The target is a KH domain-containing protein from unclassified Candidatus Micrarchaeota.

Target sequence: MELPFCPKCLESPVLCGACRAKLDGGTLGGSDLLVSRELHALRRDYPLEDASLDCVVETDSFYALFSRTPSALIGKGGRVVKRLGDKLHKRVKVIDSSAPAEAQLNEFLLPVRVQGVNRVYRSCGETVKIRFSRFDQKRLPVKEAAALAFARKLYAADTELVFE

Starting minibinder sequence: MSEEELERAVRYLRIRLKTISDEELDRQLERVTKFSGETTARLARRAVAELKRMRREGADRFSDEELARIILGNPYVPVGVYNREEMERALA

Predicted complex (target, then binder):
Amino acid sequence: MELPFCPKCLESPVLCGACRAKLDGGTLGGSDLLVSRELHALRRDYPLEDASLDCVVETDSFYALFSRTPSALIGKGGRVVKRLGDKLHKRVKVIDSSAPAEAQLNEFLLPVRVQGVNRVYRSCGETVKIRFSRFDQKRLPVKEAAALAFARKLYAADTELVFE
Amino acid sequence: MSEEELERAVRYLRIRLKTISDEELDRQLERVTKFSGETTARLARRAVAELKRMRREGADRFSDEELARIILGNPYVPVGVYNREEMERALA
């Protein structure tokens, strides 16, 4: 199983310097550590040898687990993701991190779908504009700030949400 | 986790409670909660509040068993105050 923290750190109350640096540098957060520890513990009960986790985004309503191997994290009949949700006391979504960025965004924001993604080139650099219907603003499954933060992480660029 | 590693974490927590400031604990909280949601933020705030309380009351007021239970009960207690290399160096 491939997790963003080393196995010894997931079995220990303390992190090594390399794993600690991931939190200090801000590439990963506390939810990545929490979910990684629960998945690591579940390897005893489920066939997770080929499973991977890239990162986690936590919202008020769910954890979004980004994986290149979504089927392995979901498990047969959804049994792994359901067990993980029970342990975490919050719903768990598994999102295919190998899918195109727009597909990942649509899955994160279900039932809301983006209308399009535009790249705007300015003298100070690229801006990514993510377009929604103005009627979708109140239908987002997450706070607008959380959707924006995820989009900025996903596109690795200056990003705006536009409701038109 | 081995009993030996937990015992070492408890010993180091006593050392850090005497040396860490409330300001550093607040900085650790910000680091852990960056890009995290409300569940993580609540656990991290609880960990920092617990650490601040233990600092105010004094680390010697708590048994090794109580400190071990606090470490095991909240994953952000040890992450908020130290890393393994710092612990190993301090306990050498």

All structures and binding effects described here are computed, not measured.

## Candidate 1

Problem: The binder's loop residue G37 hydrogen-bonds through its backbone to target E58. What does G to K at position 37 do?

Solution: The candidate underperforms in silico, so the starting design remains the baseline. No reliable binding geometry emerges, perhaps because a long side chain does not fit here.

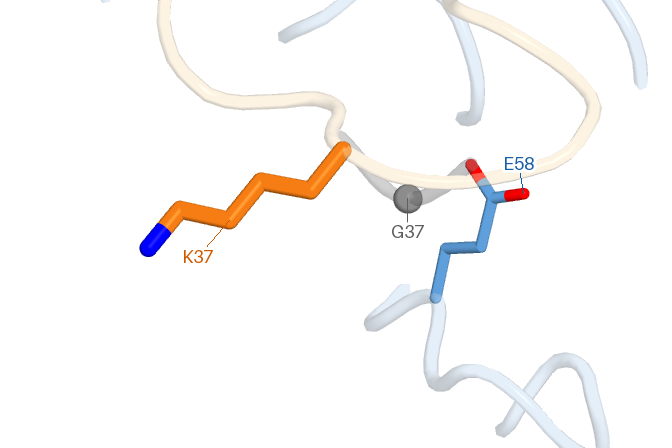
G to K at position 37 near target E58, with the old side chain gray, the new one orange and target residues blue. Each close-up shows one of several predicted models, with close polar atoms joined by dashes; the text goes by what most predictions agree on, which may be fewer bonds.

## Candidate 2

Problem: P78, in binder helix 5, rests against target P13. How does P to R at position 78 fare?

Solution: It gives a poorer predicted binder with no dependable placement. A charged side chain probably suits the target's nonpolar proline ring badly.

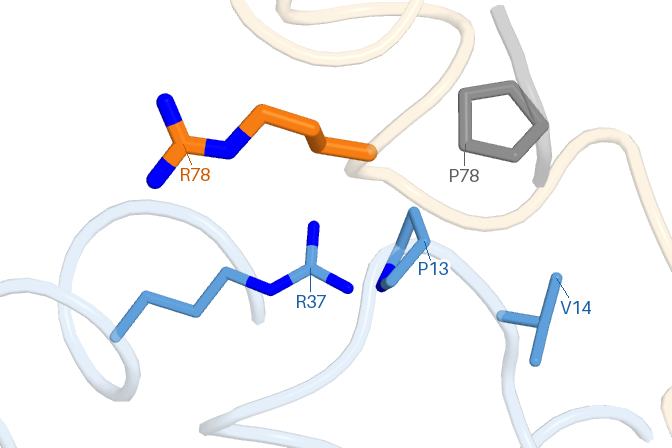
P to R at position 78, overlaid on the earlier pose, with target P13, V14 and R37.

## Candidate 3

Problem: Binder loop residue Y82 only grazes target V14 and R20. What follows from Y to F at position 82?

Solution: The candidate is predicted to bind far more tightly and becomes the baseline. F82 settles against V14, suggesting that the ring fits this nonpolar spot better without its hydroxyl.

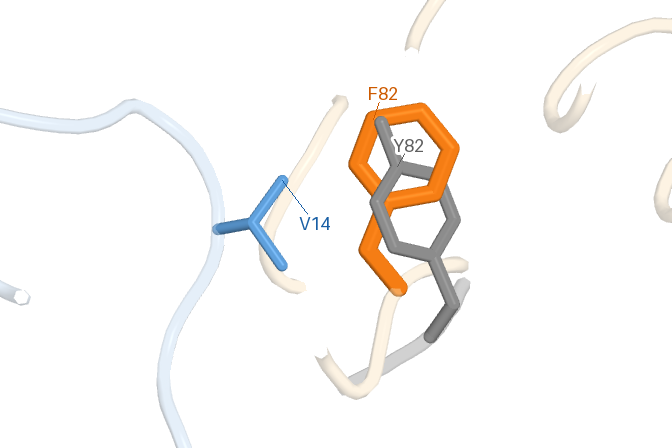
Y to F at position 82, beside target V14.

## Candidate 4

Problem: Binder P78 still lies against target P13. What about P to N at position 78?

Solution: This is predicted to weaken binding greatly, although N78 keeps the contact and hydrogen-bonds to the P13 backbone. As with arginine, polarity may be unwelcome here.

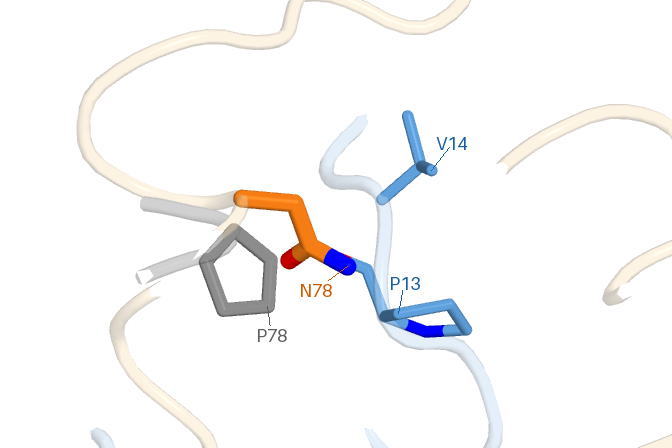
P to N at position 78, with target P13 and V14.

## Candidate 5

Problem: Binder R31 forms a salt bridge with target D24, and V79 a backbone hydrogen bond with target R20. In helix 6, R84 and E85 engage the target's V14 to G17 stretch. What happens with R to Y at position 31, V to W at 79, R to E at 84 and E to V at 85?

Solution: The combination underperforms badly in silico, yielding no trustworthy complex. Disrupting several polar contacts is a plausible cause, but no single substitution can be blamed.

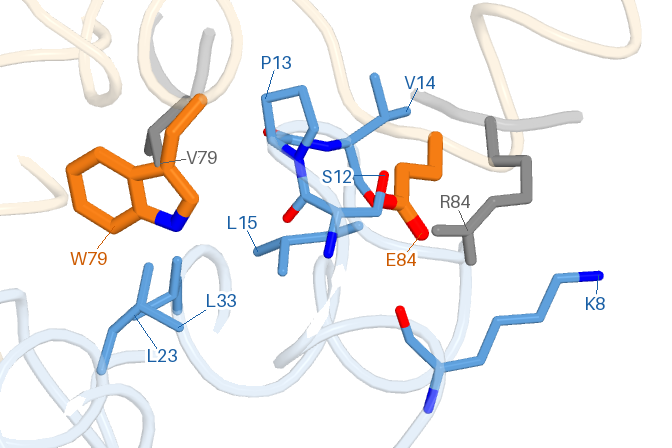
R to E at position 84 and V to W at 79, overlaid on the earlier pose, near target K8, V14, L15 and L33.

## Candidate 6

Problem: Binder S36 hydrogen-bonds to target S31, binder G37 and T39 to target E58, and binder N83 skims target R20. What comes of S to G at position 36, G to S at 37, T to R at 39 and N to T at 83?

Solution: Predicted binding is much weaker. S37 bonds to E58 and T83 meets R20, but G36 and R39 lose their predecessors' hydrogen bonds, and neighboring T40 sheds contacts. Those losses probably outweigh the gains.

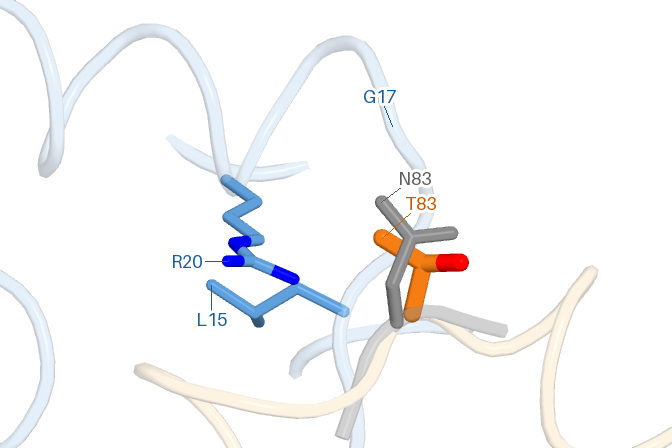
N to T at position 83, with target L15, G17 and R20.

## Candidate 7

Problem: Binder V32 bonds backbone to backbone with target G30, and P78 touches target P13, while binder E38 and N83 make only glancing contacts. How do V to N at position 32, E to S at 38, P to L at 78 and N to S at 83 fare?

Solution: Predicted binding is about the same, and the baseline stays. N32 keeps the backbone bond, L78 offers P13 another nonpolar partner, and both serines remain peripheral, which may explain the tolerance.

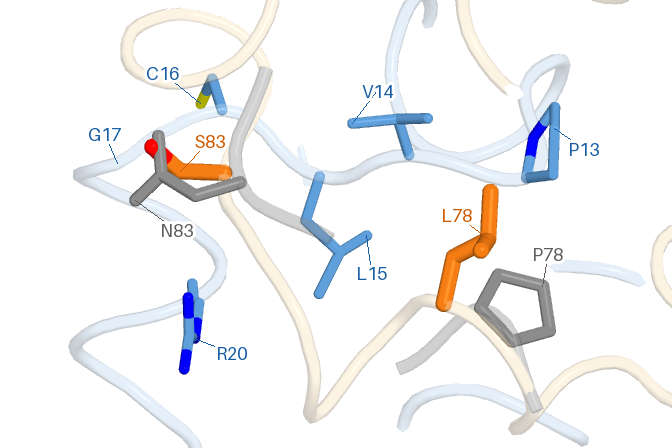
N to S at position 83 and P to L at 78, near target P13 to G17 and R20.

## Candidate 8

Problem: Binder G37 reaches target E58 through its backbone. What does G to A at position 37 change?

Solution: The candidate performs much like the baseline in silico and is not kept. A37 adds a backbone bond to E58 and nestles against target E58, T59 and D60. Binder T39 loses hydrogen bonds, possibly cancelling the gain.

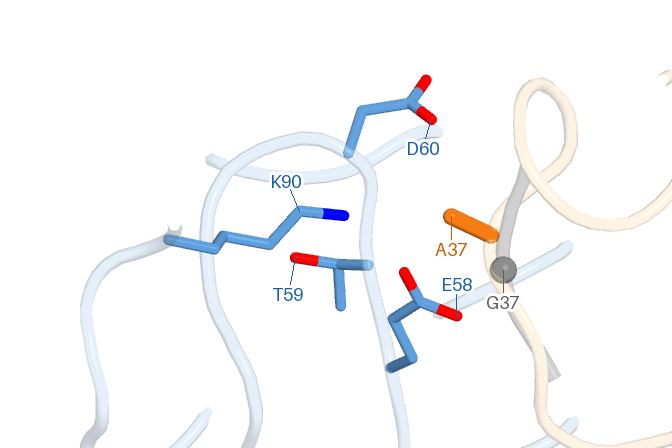
G to A at position 37, with target E58, T59, D60 and K90.

## Candidate 9

Problem: G80, in binder helix 5, brushes target R20. What is the effect of G to I at position 80?

Solution: The result is a far poorer predicted binder. I80 still only brushes R20, so local contacts do not explain it. The backbone may need glycine's flexibility.

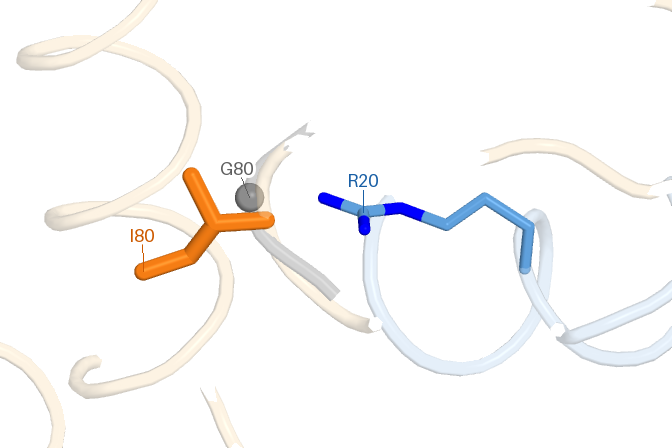
G to I at position 80, beside target R20.

## Candidate 10

Problem: Q28, in binder helix 2, hydrogen-bonds to target R20. How does Q to E at position 28 fare?

Solution: It is predicted to weaken binding sharply, with no convincing pose. Glutamate could in principle pair with arginine, but repulsion from nearby target D24 may dominate.

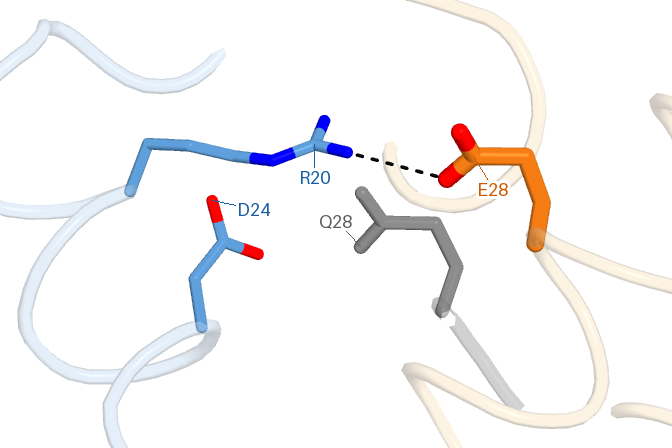
Q to E at position 28, with target R20 and D24.

## Candidate 11

Problem: Binder M1 touches target P13, R31 pairs with target D24, N83 skims target R20, and E85 engages target C16 and G17. What results from M to Q at position 1, R to K at 31, N to E at 83 and E to D at 85?

Solution: The candidate is predicted to bind much more weakly. K31 keeps the salt bridge and E83 meets R20, but Q1 disengages and the shorter D85 scarcely reaches G17. Either loss could contribute.

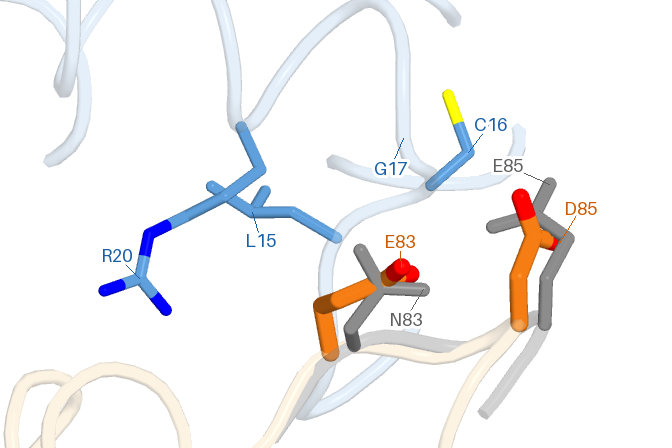
N to E at position 83 and E to D at 85, with target L15, C16, G17 and R20.

## Candidate 12

Problem: Binder loop residue S36 hydrogen-bonds to target S31. What does S to L at position 36 do?

Solution: It underperforms heavily in silico, and the binder cannot be placed reliably. Leucine may be too bulky for this close approach.

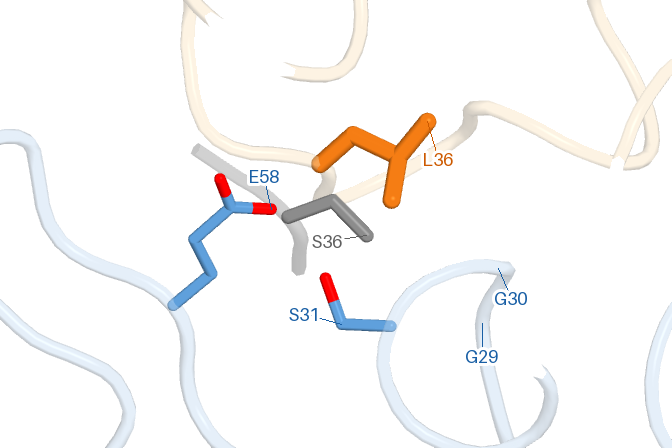
S to L at position 36, with target G29, G30, S31 and E58.

## Candidate 13

Problem: Binder T39 bonds to target E58 and K90, and V79 to target R20. Binder M87 touches target V14, while I70 has no lasting partner. What about T to R at position 39, I to L at 70, V to Y at 79 and M to K at 87?

Solution: This is a much poorer predicted binder, with an uncertain pose. R39 and an aromatic at 79 each appeared in earlier unfavorable combinations, making them suspects, though neither is tested alone.

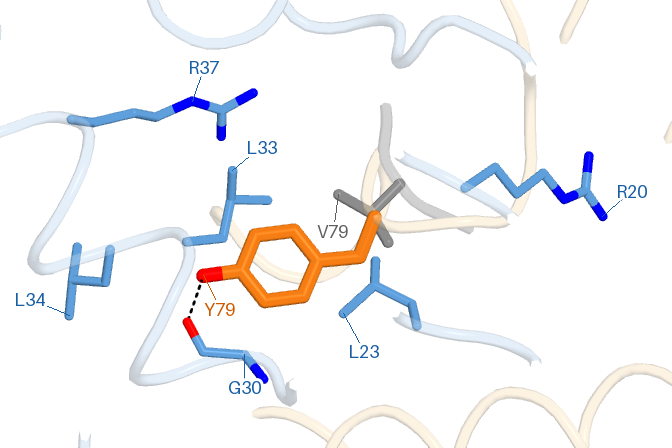
V to Y at position 79, near target R20, L23, L33 and L34.

## Candidate 14

Problem: Binder K34 grazes target G26, the backbones of G37 and V79 bond to target E58 and R20 respectively, and binder V81 makes no stable contact. What follows from K to R at position 34, G to A at 37, V to I at 79 and V to L at 81?

Solution: The candidate outperforms the baseline in silico, and all four substitutions carry forward. R34 lies against G26, A37 fits along target E58 to D60, I79 adds contact with target L33, and L81 brushes R20. Closer packing probably helps. Since A37 alone was neutral, the gain seems to need at least one of the others.

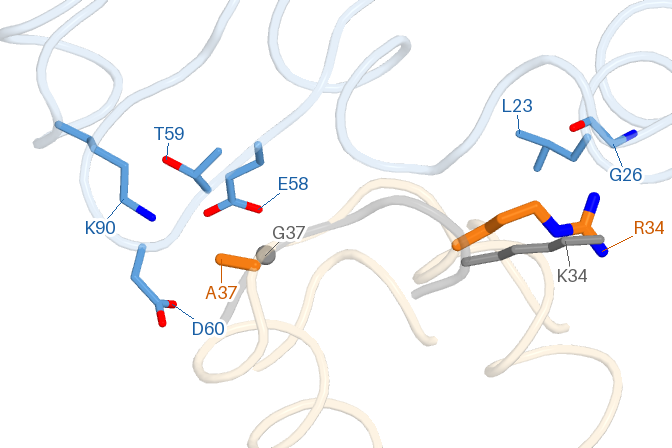
G to A at position 37 and K to R at 34, near target G26, E58, T59 and D60.

## Candidate 15

Problem: Binder E85 rests on target C16 and hydrogen-bonds to the adjacent G17 backbone. How does E to H at position 85 fare?

Solution: Predicted binding weakens greatly. H85 holds no lasting contact, probably because its ring cannot reproduce glutamate's reach and hydrogen-bond geometry.

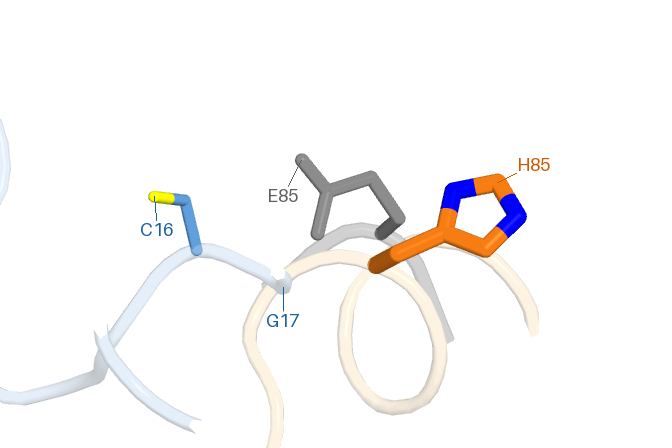
E to H at position 85, with target C16 and G17.

## Candidate 16

Problem: Binder A37 sits against target E58, T59 and D60. What happens with A to D at position 37?

Solution: The candidate is predicted to bind far more weakly and lacks a credible pose. Aspartate likely crowds the site, as lysine may have, while also facing two acidic residues.

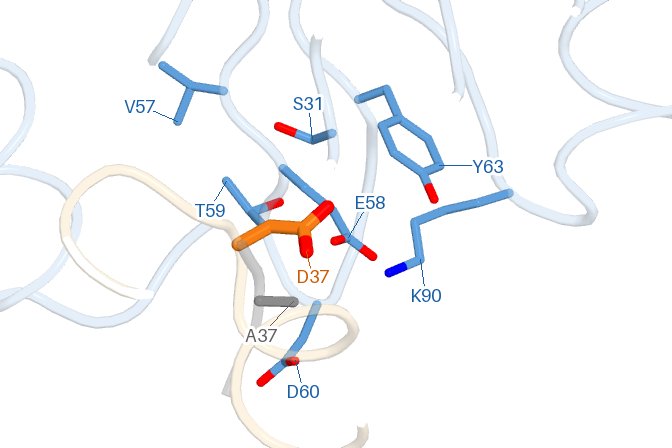
A to D at position 37, overlaid on the earlier pose, near target E58, T59, D60 and K90.

## Candidate 17

Problem: Binder loop residue F35 contacts target T27, L28 and K153 and shares a backbone bond with target E58. What does F to Y at position 35 do?

Solution: Predicted binding is essentially unchanged, so F35 stays. Y35 preserves those contacts and hydrogen-bonds to the backbone of target G26, perhaps just repaying the cost of taking its hydroxyl out of water.

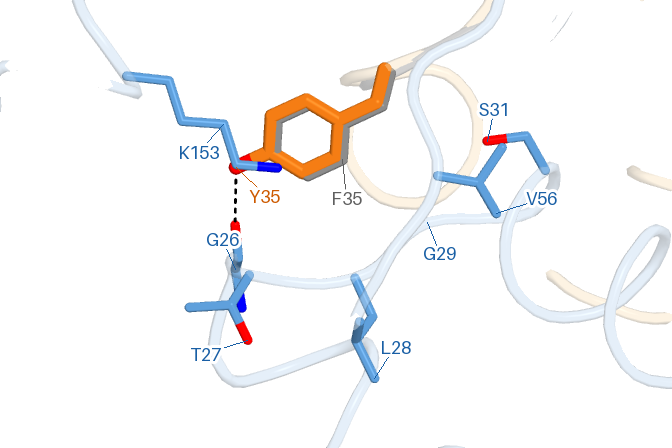
F to Y at position 35, near target G26, T27, L28 and K153.

## Candidate 18

Problem: E38, in binder helix 3, bonds through its backbone to target D60. What comes of E to N at position 38?

Solution: It underperforms by a wide margin in silico. N38 loses that bond and only skims target D60 and K143. Serine was tolerated in an earlier combination, so altered local shape may matter more than lost charge.

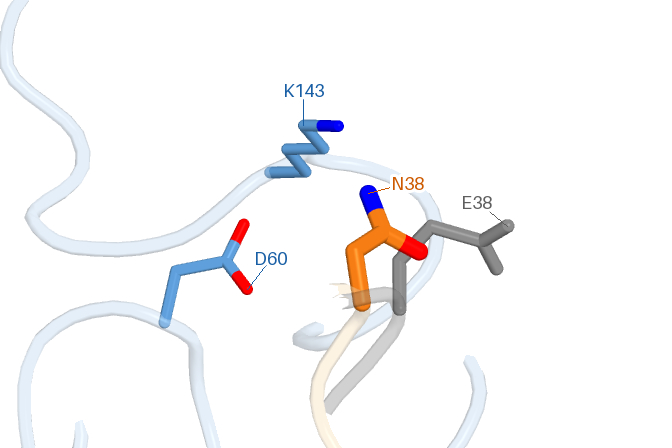
E to N at position 38, with target D60 and K143.

## The resulting design

The overall best is candidate 14, a far better predicted binder than the start. It combines F82 with R34, A37, I79 and L81.

Final sequence: MSEEELERAVRYLRIRLKTISDEELDRQLERVTRFSAETTARLARRAVAELKRMRREGADRFSDEELARIILGNPYVPIGLFNREEMERALA

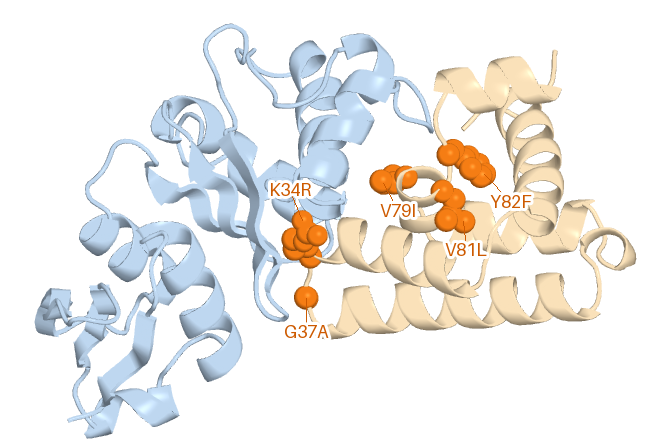
The final complex, with the target pale blue, the binder pale orange and side chains that differ from the start as orange spheres.

The predictions favor nonpolar side chains against target P13 and V14: proline or perhaps leucine at binder position 78 and, most clearly, phenylalanine at 82. Isoleucine at 79 appears to suit target L33, and either phenylalanine or tyrosine serves at 35.

They also favor keeping the polar contacts: binder Q28 with target R20, a positive residue at 31 with target D24, binder T39 and T40 with target D60 and E58, and binder R84 and E85 along target V14 to G17. Of these, only Q28 and E85 are tested singly.

Small residues are preferred at 36, 37 and 80. The predictions argue against bulk at those positions, charge at 37, polar side chains at 78, glutamate at 28, asparagine at 38 and histidine at 85.